# Mutations in a minibinder against the Chitinivorax transpeptidase ErfK/SrfK

The target was the lipoprotein-anchoring transpeptidase ErfK/SrfK from Chitinivorax.

Target sequence: MLTNTLKWLLLWTAPAMAAPDDWVRIDTGQQVLTVLSAQGEIRAQFADISIGRGGVTKVHYRGDHTTPLGEFHIVAIRRPHRYDAFYALDYPQPAHAALALADGKIQPATQARIARTKPFSLPPTDTPLGGGIGIHGIGRGSLAVHQAFNWTNGCVALTNAQLHELGHYIGVGTRVVIQE

Starting binder sequence: QPIDFFFFDPQDDNFEDLYNFFLEELPKLFGKGSEAEIKNIFSQSKDPDELMKAVEAFLELKKRQ

The two are predicted to dock like this:
């Protein structure tokens, strides 16, 4: 019947939004990374991710090994990398700097330096809030350690195979939400 | 020149912190008496990648026991 043929053709053409509008949600409590379309459809989902060995935080400070909660964008991609590939996030955001100032951890000049970072650009990495937060693989590391521990310095780690598949959906500009 | 977007590998700079993390966490899995055994197994690790492989070997050894 013609309606069944058109229905199948529409299904093959219905995934309208490819990679550019997809976004990433990282659920740190469930330790799941989900790729979502702009309309909220699950495009991919990766379980058993690892986060910082210090757990999650509202504000990450250099050396505390925590994964910062918040909304970020991918601003750089590095291949090759010791952890297979590295997708850099724009941590710290102005909101993190405001909290750090309120907590007495940085000076107003440092807060202003972070706050004037252009959108979708890498913020200063030489402040007490550090930087180098991203999404990466395990590289030549141990799958057993990855499965047993949150082992990173604050990044979100996937297996190399998961990261390869994730790479089909993400790029510079992709929105990434790290939440509890 | 360092890469402007990402040039720090925190694990190279933080090998001692990662070592101490596993020294703290592994006894929670296998008992407080395991610390000396863990130190002996990890004593030859030079970098984070070697340390993580040594931890993996330890986990596999304890799984067989």
């Amino acid at each position: 019947m013609l309606t069944n043929t058109l229905k199948w053709l529409l299904l093959w053409t219905a995934p309208a939004m490819a990679a550019p509008d997809d976004w990433v949600r990282i659920d740190t409590g469930q330790q799941v990374l989900t790729v979502l379309s702009a309309q909220g459809e699950i495009r991919a989902q990766f379980a058993d991710i690892s986060i910082g060995r210090g757990g999650v935080t509202k504000v990450h400070y250099r050396g505390d090994h925590t994964t910062p909660l918040g909304e970020f964008h991918i601003v750089a991609i590095r291949r090759p990398h010791r952890y297979d590939a590295f997708y850099a996030l724009d941590y710290p955001q102005p909101a993190h700097a405001a909290l750090a100032l309120a907590d007495g951890k940085i000076q107003p000049a440092t807060q202003a330096r972070i706050a004037r970072t252009k959108p979708f650009s890498l913020p200063p990495t030489d402040t007490p809030l550090g930087g180098g937060i991203g999404i990466h693989g395990i590289g030549r590391g141990s799958l057993a350690v990855h499965q047993a521990f949150n082992w990173t310095n604050g990044c979100v780690a996937l297996t190399n195979a998961q990261l390869h598949e994730l790479g089909h959906y993400i790029g510079v500009g992709t929105r990434v939400v790290i939440q509890e | 020149q360092p890469i402007d977007f990402f040039f720090f590998d925190p694990q190279d700079d933080n090998f001692e912190d990662l070592y101490n993390f596993f020294l703290e966490e592994l006894p929670k899995l296998f008992g407080k008496g395991s610390e000396a055994e863990i130190k002996n197994i990890f004593s030859q690790s030079k970098d984070p990648d070697e340390l993580m492989k040594a931890v993996e070997a330890f986990l596999e050894l304890k799984k067989r026991q």

All structures and binding outcomes described here were predicted by computation, and none was measured in an assay.

## Phe6Gly, Phe7Ala and Phe22Tyr

Predicted affinity improved after Phe6Gly, Phe7Ala and Phe22Tyr, and this candidate became the incumbent. The starting binder could not be placed reliably, but now Tyr22, in its first helix, rested against target Val145 and Phe149. In the binder's N-terminal loop, Ala7 grazed target Gly132 and Gly6 made no persistent contact. Removing two bulky rings may have let the loop settle, although no mutation could be credited individually.

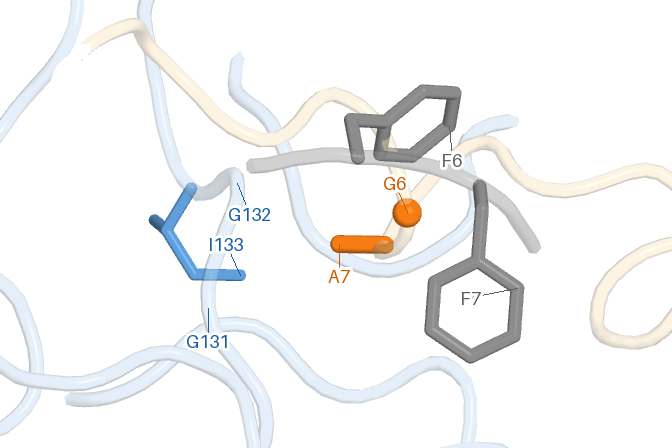
Phe6Gly and Phe7Ala near target Gly131, Gly132 and Ile133, with the old binder superposed on the new pose (old side chains gray, new orange, target blue). In every panel, a dashed line is a polar contact in that particular model; the text counts only contacts that most of the models share.

## Ile3Glu, Asp17Tyr and Phe21Glu

For predicted binding, Ile3Glu, Asp17Tyr and Phe21Glu were very harmful, leaving no reliable pose. In the incumbent, Ile3 lay against target Arg78, Asp17 against His65, and Phe21 against Arg53 and Phe149. Replacing two nonpolar packing groups with carboxylates was a plausible cause, even with arginines nearby.

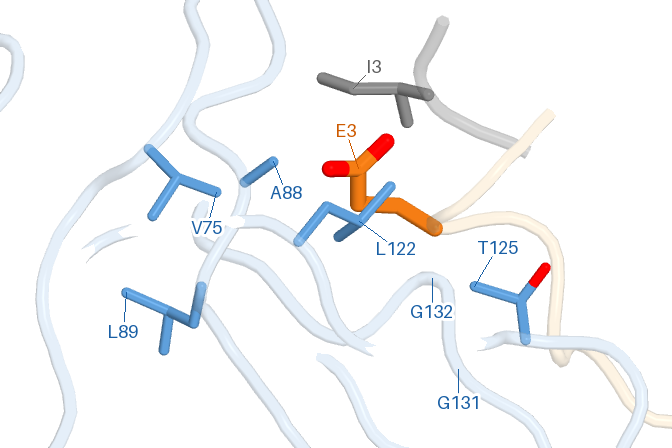
Ile3Glu, superposed on the incumbent's pose, near target Ala88, Leu122, Thr125 and Gly132.

## Glu56Arg

Modeling suggested that, upon Glu56Arg, the binder lost affinity, and its placement became uncertain. Glu56, in the third helix, had packed against and hydrogen-bonded to target Ser142. The longer, positive arginine probably could not replace the carboxylate as an acceptor.

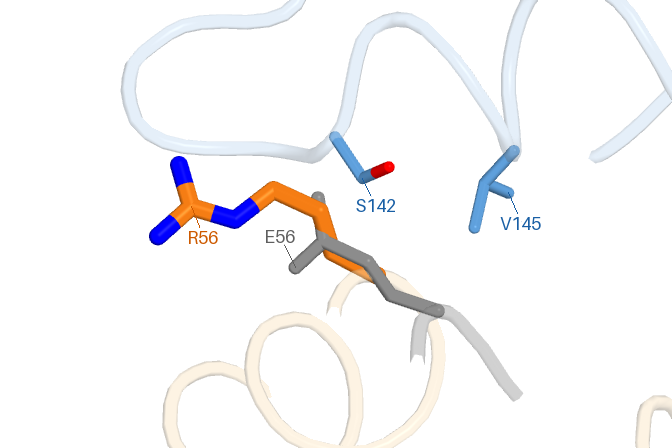
Glu56Arg beside target Ser142 and Val145.

## Leu26Gln

Computed affinity fell sharply after Leu26Gln, and no dependable pose remained. Leu26, in the first helix, had leaned on target Phe149. A polar amide presumably made a poor partner for that ring and may also have weakened the binder's own core.

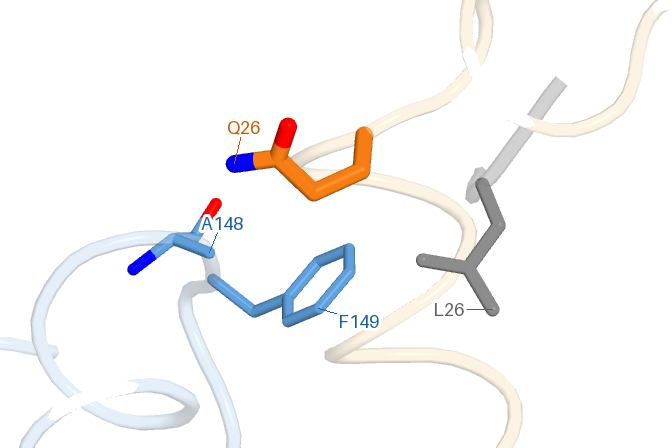
Leu26Gln, superposed on the incumbent's pose, beside target Ala148 and Phe149.

## Asp4Pro

For modeled binding, Asp4Pro was essentially inconsequential, and the incumbent was kept. Asp4 had no stable target partner, so little was at stake. Proline brushed target Thr125, while binder Phe5 lost its contact with target Arg78.

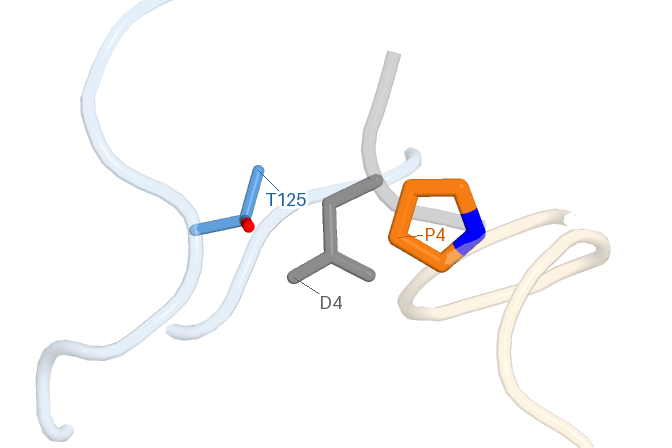
Asp4Pro near target Thr125.

## Phe5Tyr, Ala7Gly and Phe8Tyr

Modeling suggested that, upon Phe5Tyr, Ala7Gly and Phe8Tyr, the binder roughly retained its affinity; the incumbent stayed. The pose shifted, and residue 5 kept target Phe86 but exchanged Arg78 for Ala88 and Leu122. Residue 7 lost its light touch on target Gly132, and residue 8 left Phe86 and Gly132, merely grazing Arg82. Binder Asp9 gained a salt bridge to target Arg62, and binder Asp12 a hydrogen bond to the target's Gly63 backbone, perhaps offsetting the lost packing.

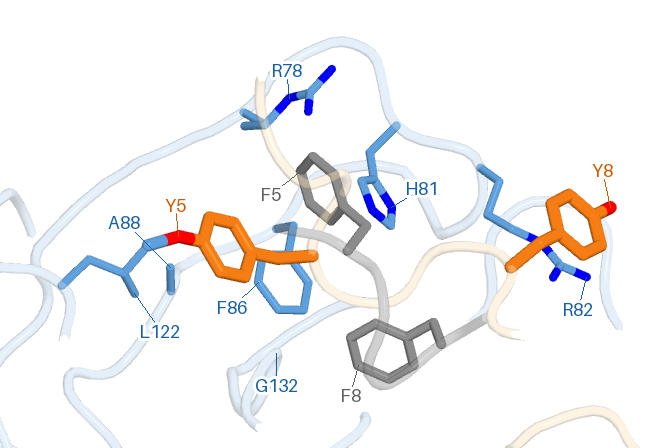
Phe5Tyr and Phe8Tyr among target Arg78, Arg82, Phe86, Ala88, Leu122 and Gly132.

## Gln1Glu, Asp17Gly and Leu18Met

Predicted affinity was greatly reduced after Gln1Glu, Asp17Gly and Leu18Met, with no credible pose. Gln1 had made no lasting contact, whereas Asp17 and Leu18 had met target His65 and Arg53, respectively. Glycine may have destabilized the first helix, though the mutations were not separated.

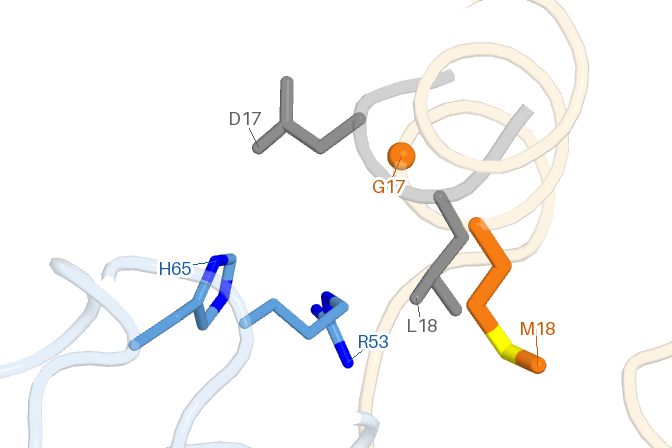
Asp17Gly and Leu18Met beside target His65 and Arg53.

## Asp4Asn, Leu29Gln and Glu60His

For computed binding, Asp4Asn, Leu29Gln and Glu60His made little difference and were not retained. Residue 4 still lacked a steady partner, and residue 60 still skimmed target Ala144. Leu29 had packed against target Phe149, whereas glutamine only brushed it and Ala148. Position 29 thus appeared more tolerant of polarity than position 26.

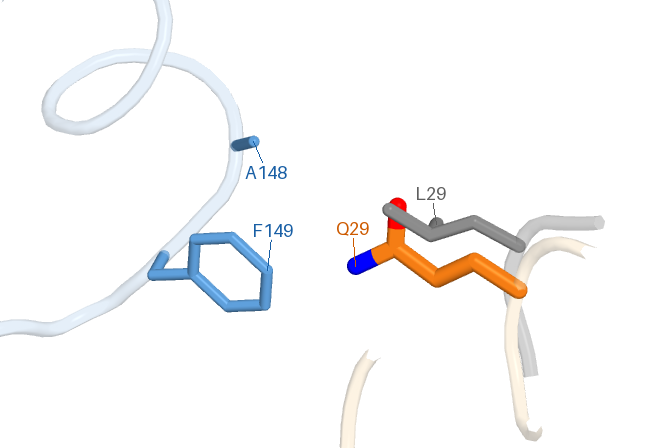
Leu29Gln beside target Ala148 and Phe149.

## Ile3Phe, Asp12Asn and Tyr22Phe

Modeling suggested that, upon Ile3Phe, Asp12Asn and Tyr22Phe, the binder lost affinity, along with a well-defined pose. Ile3 had contacted target Arg78, Asp12 had grazed Asn153, and Tyr22 had covered Val145 and Phe149. Added bulk, a lost charge or the missing hydroxyl could each have contributed.

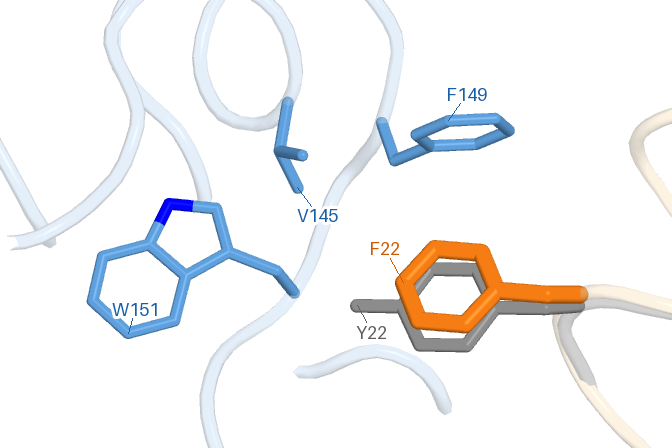
Tyr22Phe near target Val145, Phe149 and Trp151.

## Leu29Lys

Predicted affinity improved greatly after Leu29Lys, which gave a new incumbent. Like leucine, lysine packed against target Phe149, but it also lay against Ala148 and hydrogen-bonded to that residue's backbone. Its hydrocarbon stem apparently preserved the nonpolar contact while its amine reached a carbonyl at the end of a target helix. Binder Pro10 and Leu59 also gained contacts with target His81 and Phe149, respectively.

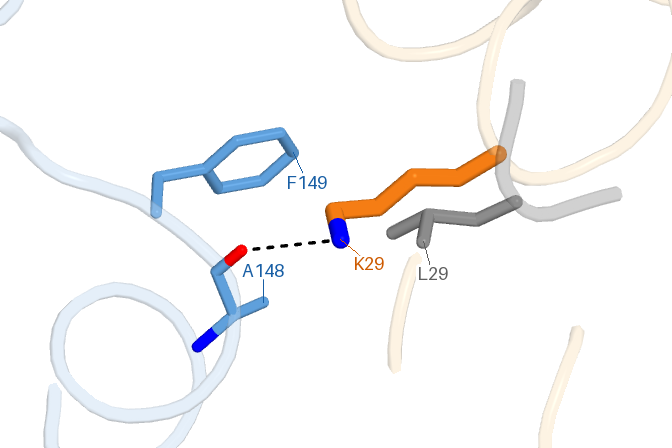
Leu29Lys beside target Ala148 and Phe149.

## Phe5Glu, Phe21Tyr and Gly33Glu

For modeled binding, Phe5Glu, Phe21Tyr and Gly33Glu were beneficial, and all three entered the incumbent. Phe5 had by then no steady contact, whereas Glu5 formed a salt bridge with target Arg62 and a hydrogen bond to the Gly131 backbone. Tyr21 kept the packing against target Arg53 and added a hydrogen bond to the Asn150 backbone. Residue 33 still had no regular partner.

The pose shifted, bringing binder Asp4 to target His81 and Phe86, and binder Gly6 into backbone pairing with target Gly132. Binder Pro10 left target His81 and Tyr83, and binder Asp17 left target His65. The new polar bonds plausibly outweighed these losses, but no single mutation was isolated.

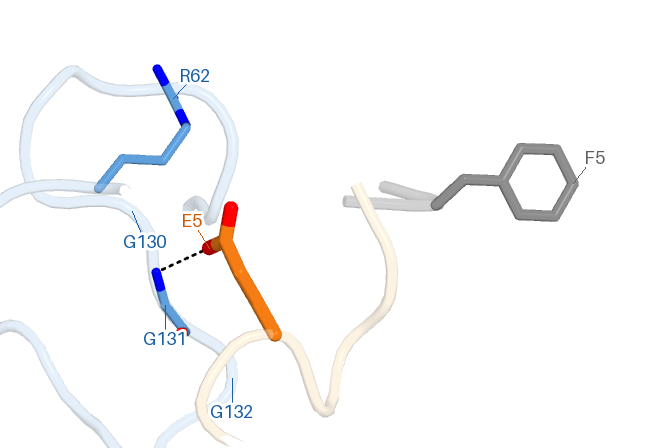
Phe5Glu near target Arg62, Gly130, Gly131 and Gly132, with the old binder superposed on the new pose.

## Ile3Trp, Tyr21Ile and Lys29Leu

Modeling suggested that, upon Ile3Trp, Tyr21Ile and Lys29Leu, the binder lost much of its affinity and could no longer be positioned confidently. The mutations removed the side chains that hydrogen-bonded to the target backbone at Asn150 and Ala148. Tryptophan may also have been too large where Ile3 had met target Arg78.

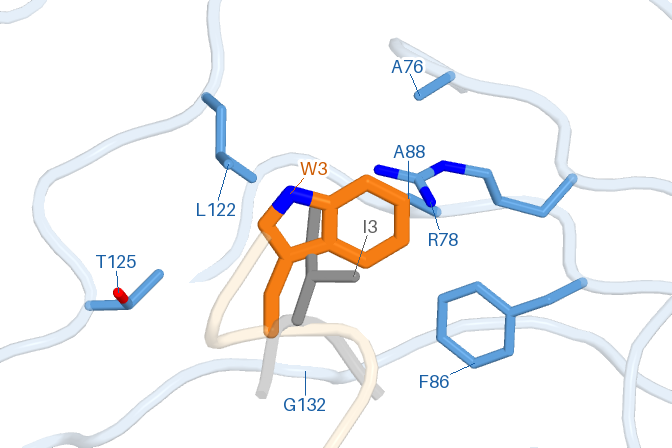
Ile3Trp among target Arg78, Phe86, Ala88, Leu122 and Thr125.

## Glu5Asp, Tyr21Lys and Leu59Glu

Computed affinity dropped steeply after Glu5Asp, Tyr21Lys and Leu59Glu, and the pose became unreliable. The shorter Asp5 might not have bridged target Arg62 and Gly131, while Lys21 replaced a ring with a positive charge beside target Arg53. Glu59 introduced a charge where leucine had nestled against target Ala144, Val145 and Phe149. Any of these could have been responsible.

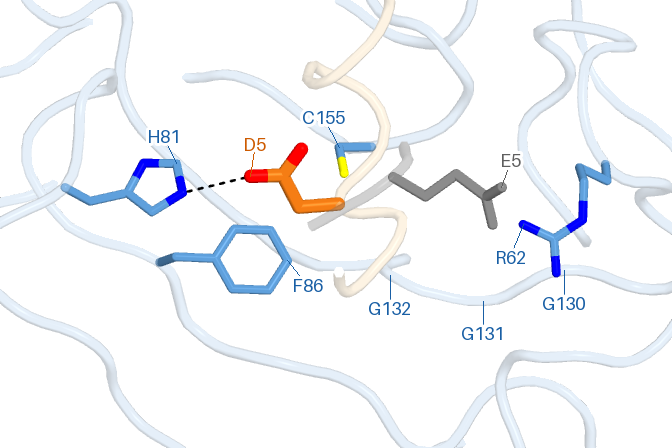
Glu5Asp near target Arg62, Gly130, Gly131 and Gly132.

## Tyr22Phe

For predicted binding, Tyr22Phe alone was harmful. Both rings packed against target Phe149. Elsewhere, binder Phe8 and Met52 lost contact with target Asn153 and Val145, respectively, while binder Ala7 and Glu56 gained hydrogen bonds to target Asn153 and Ser142. The contacts did not clearly explain the preference for tyrosine.

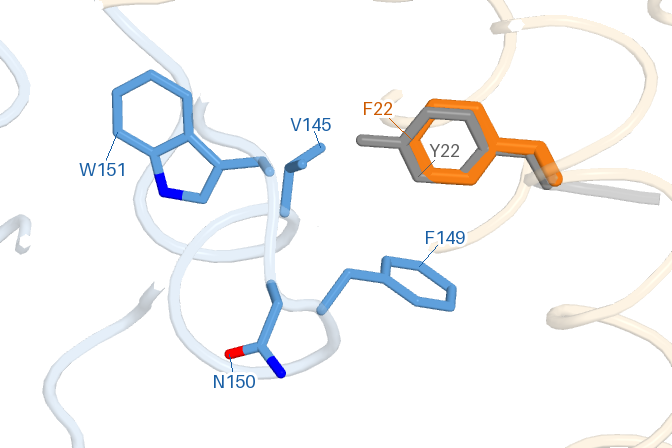
Tyr22Phe beside target Val145, Phe149, Asn150 and Trp151.

## Asp9Pro, Leu18Ser and Leu26Phe

Modeling suggested that, upon Asp9Pro, Leu18Ser and Leu26Phe, the binder suffered a large loss of affinity, with no trustworthy pose. Asp9 had only skimmed target Arg82 and Asn153, but Leu18 and Leu26 had packed against Arg53 and Phe149, respectively. Shrinking one leucine and enlarging the other may have spoiled the fit of the first helix, and proline may have constrained the loop.

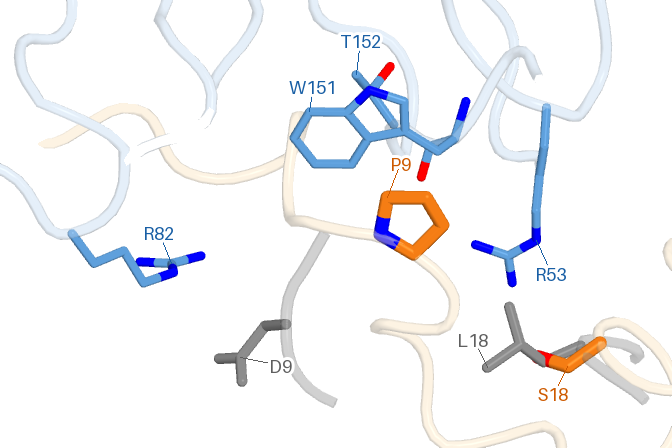
Asp9Pro and Leu18Ser, superposed on the incumbent's pose, near target Arg53, Arg82, Trp151 and Thr152.

## Ile3Leu, Asp4Tyr and Lys29Leu

Predicted affinity was about unchanged after Ile3Leu, Asp4Tyr and Lys29Leu, so the incumbent stood. Residue 3 left target Arg78 and lightly touched Phe86, Leu122 and Gly132. Tyr4 traded aspartate's hydrogen bond to target His81 and salt bridge to Arg82 for packing against Arg78, His81 and Phe86. Leu29 kept target Phe149 but lost Ala148. Binder Asp9 gained a salt bridge to target Arg82, while binder Phe8 lost contacts with target Arg82 and Asn153. The new contacts may have compensated for losing lysine, which was not indispensable in this setting.

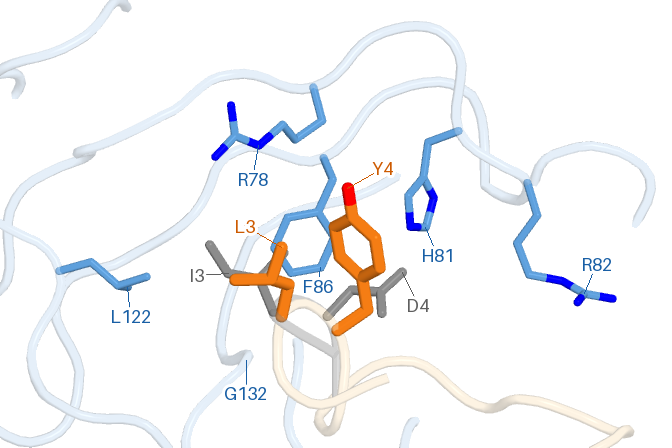
Ile3Leu and Asp4Tyr among target Arg78, His81, Arg82, Phe86, Leu122 and Gly132.

## The final design

The best design carried Phe5Glu, Phe6Gly, Phe7Ala, Phe21Tyr, Phe22Tyr, Leu29Lys and Gly33Glu. It had a confidently modeled interface and was predicted to bind far better than the starting design.

Final binder sequence: QPIDEGAFDPQDDNFEDLYNYYLEELPKKFGKESEAEIKNIFSQSKDPDELMKAVEAFLELKKRQ

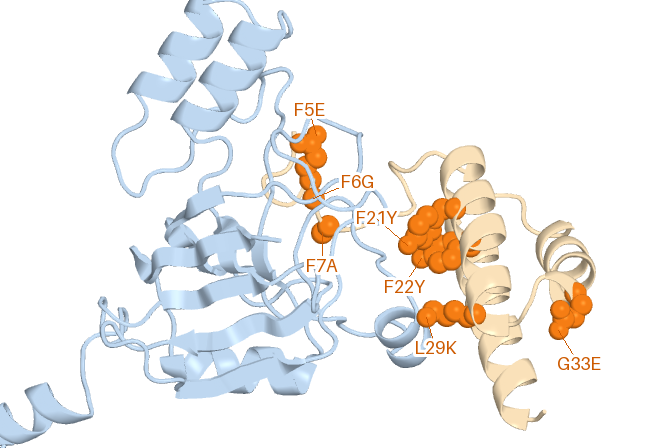
The final complex, with the target pale blue, the binder pale orange and side chains differing from the start as orange spheres.

## What the predictions favored

The predictions favored nonpolar packing around target Ala144, Val145 and Phe149, supplied chiefly by binder Tyr22, Leu26, Met52 and Leu59. Nearby, single mutations supported tyrosine over phenylalanine at binder position 22, leucine over glutamine at 26, and glutamate over arginine at 56, facing target Ser142. Lysine was preferred at 29, where it could both pack and bond to the target's Ala148 backbone.

In the binder's loop, the favored arrangement had small residues at 6 and 7, with the Gly6 backbone bonding to target Gly132, Asn153, Gly154 and Cys155. Binder Ile3 lay against target Arg78, and binder Phe8 against target Trp151 and Asn153. Acidic binder residues at 4, 5 and 13 paired with target Arg82, Arg62 and Arg53, respectively, although position 4 tolerated alternatives. Binder Leu18 and Tyr21 also packed against target Arg53.

The predictions argued against polar or charged replacements for the leucines facing target Phe149 at binder positions 26 and 59. They also disfavored aromatic bulk at 3, loss of the ring at 21, and changes to Leu18. Except at position 26, these warnings came from combined mutations and remained tentative.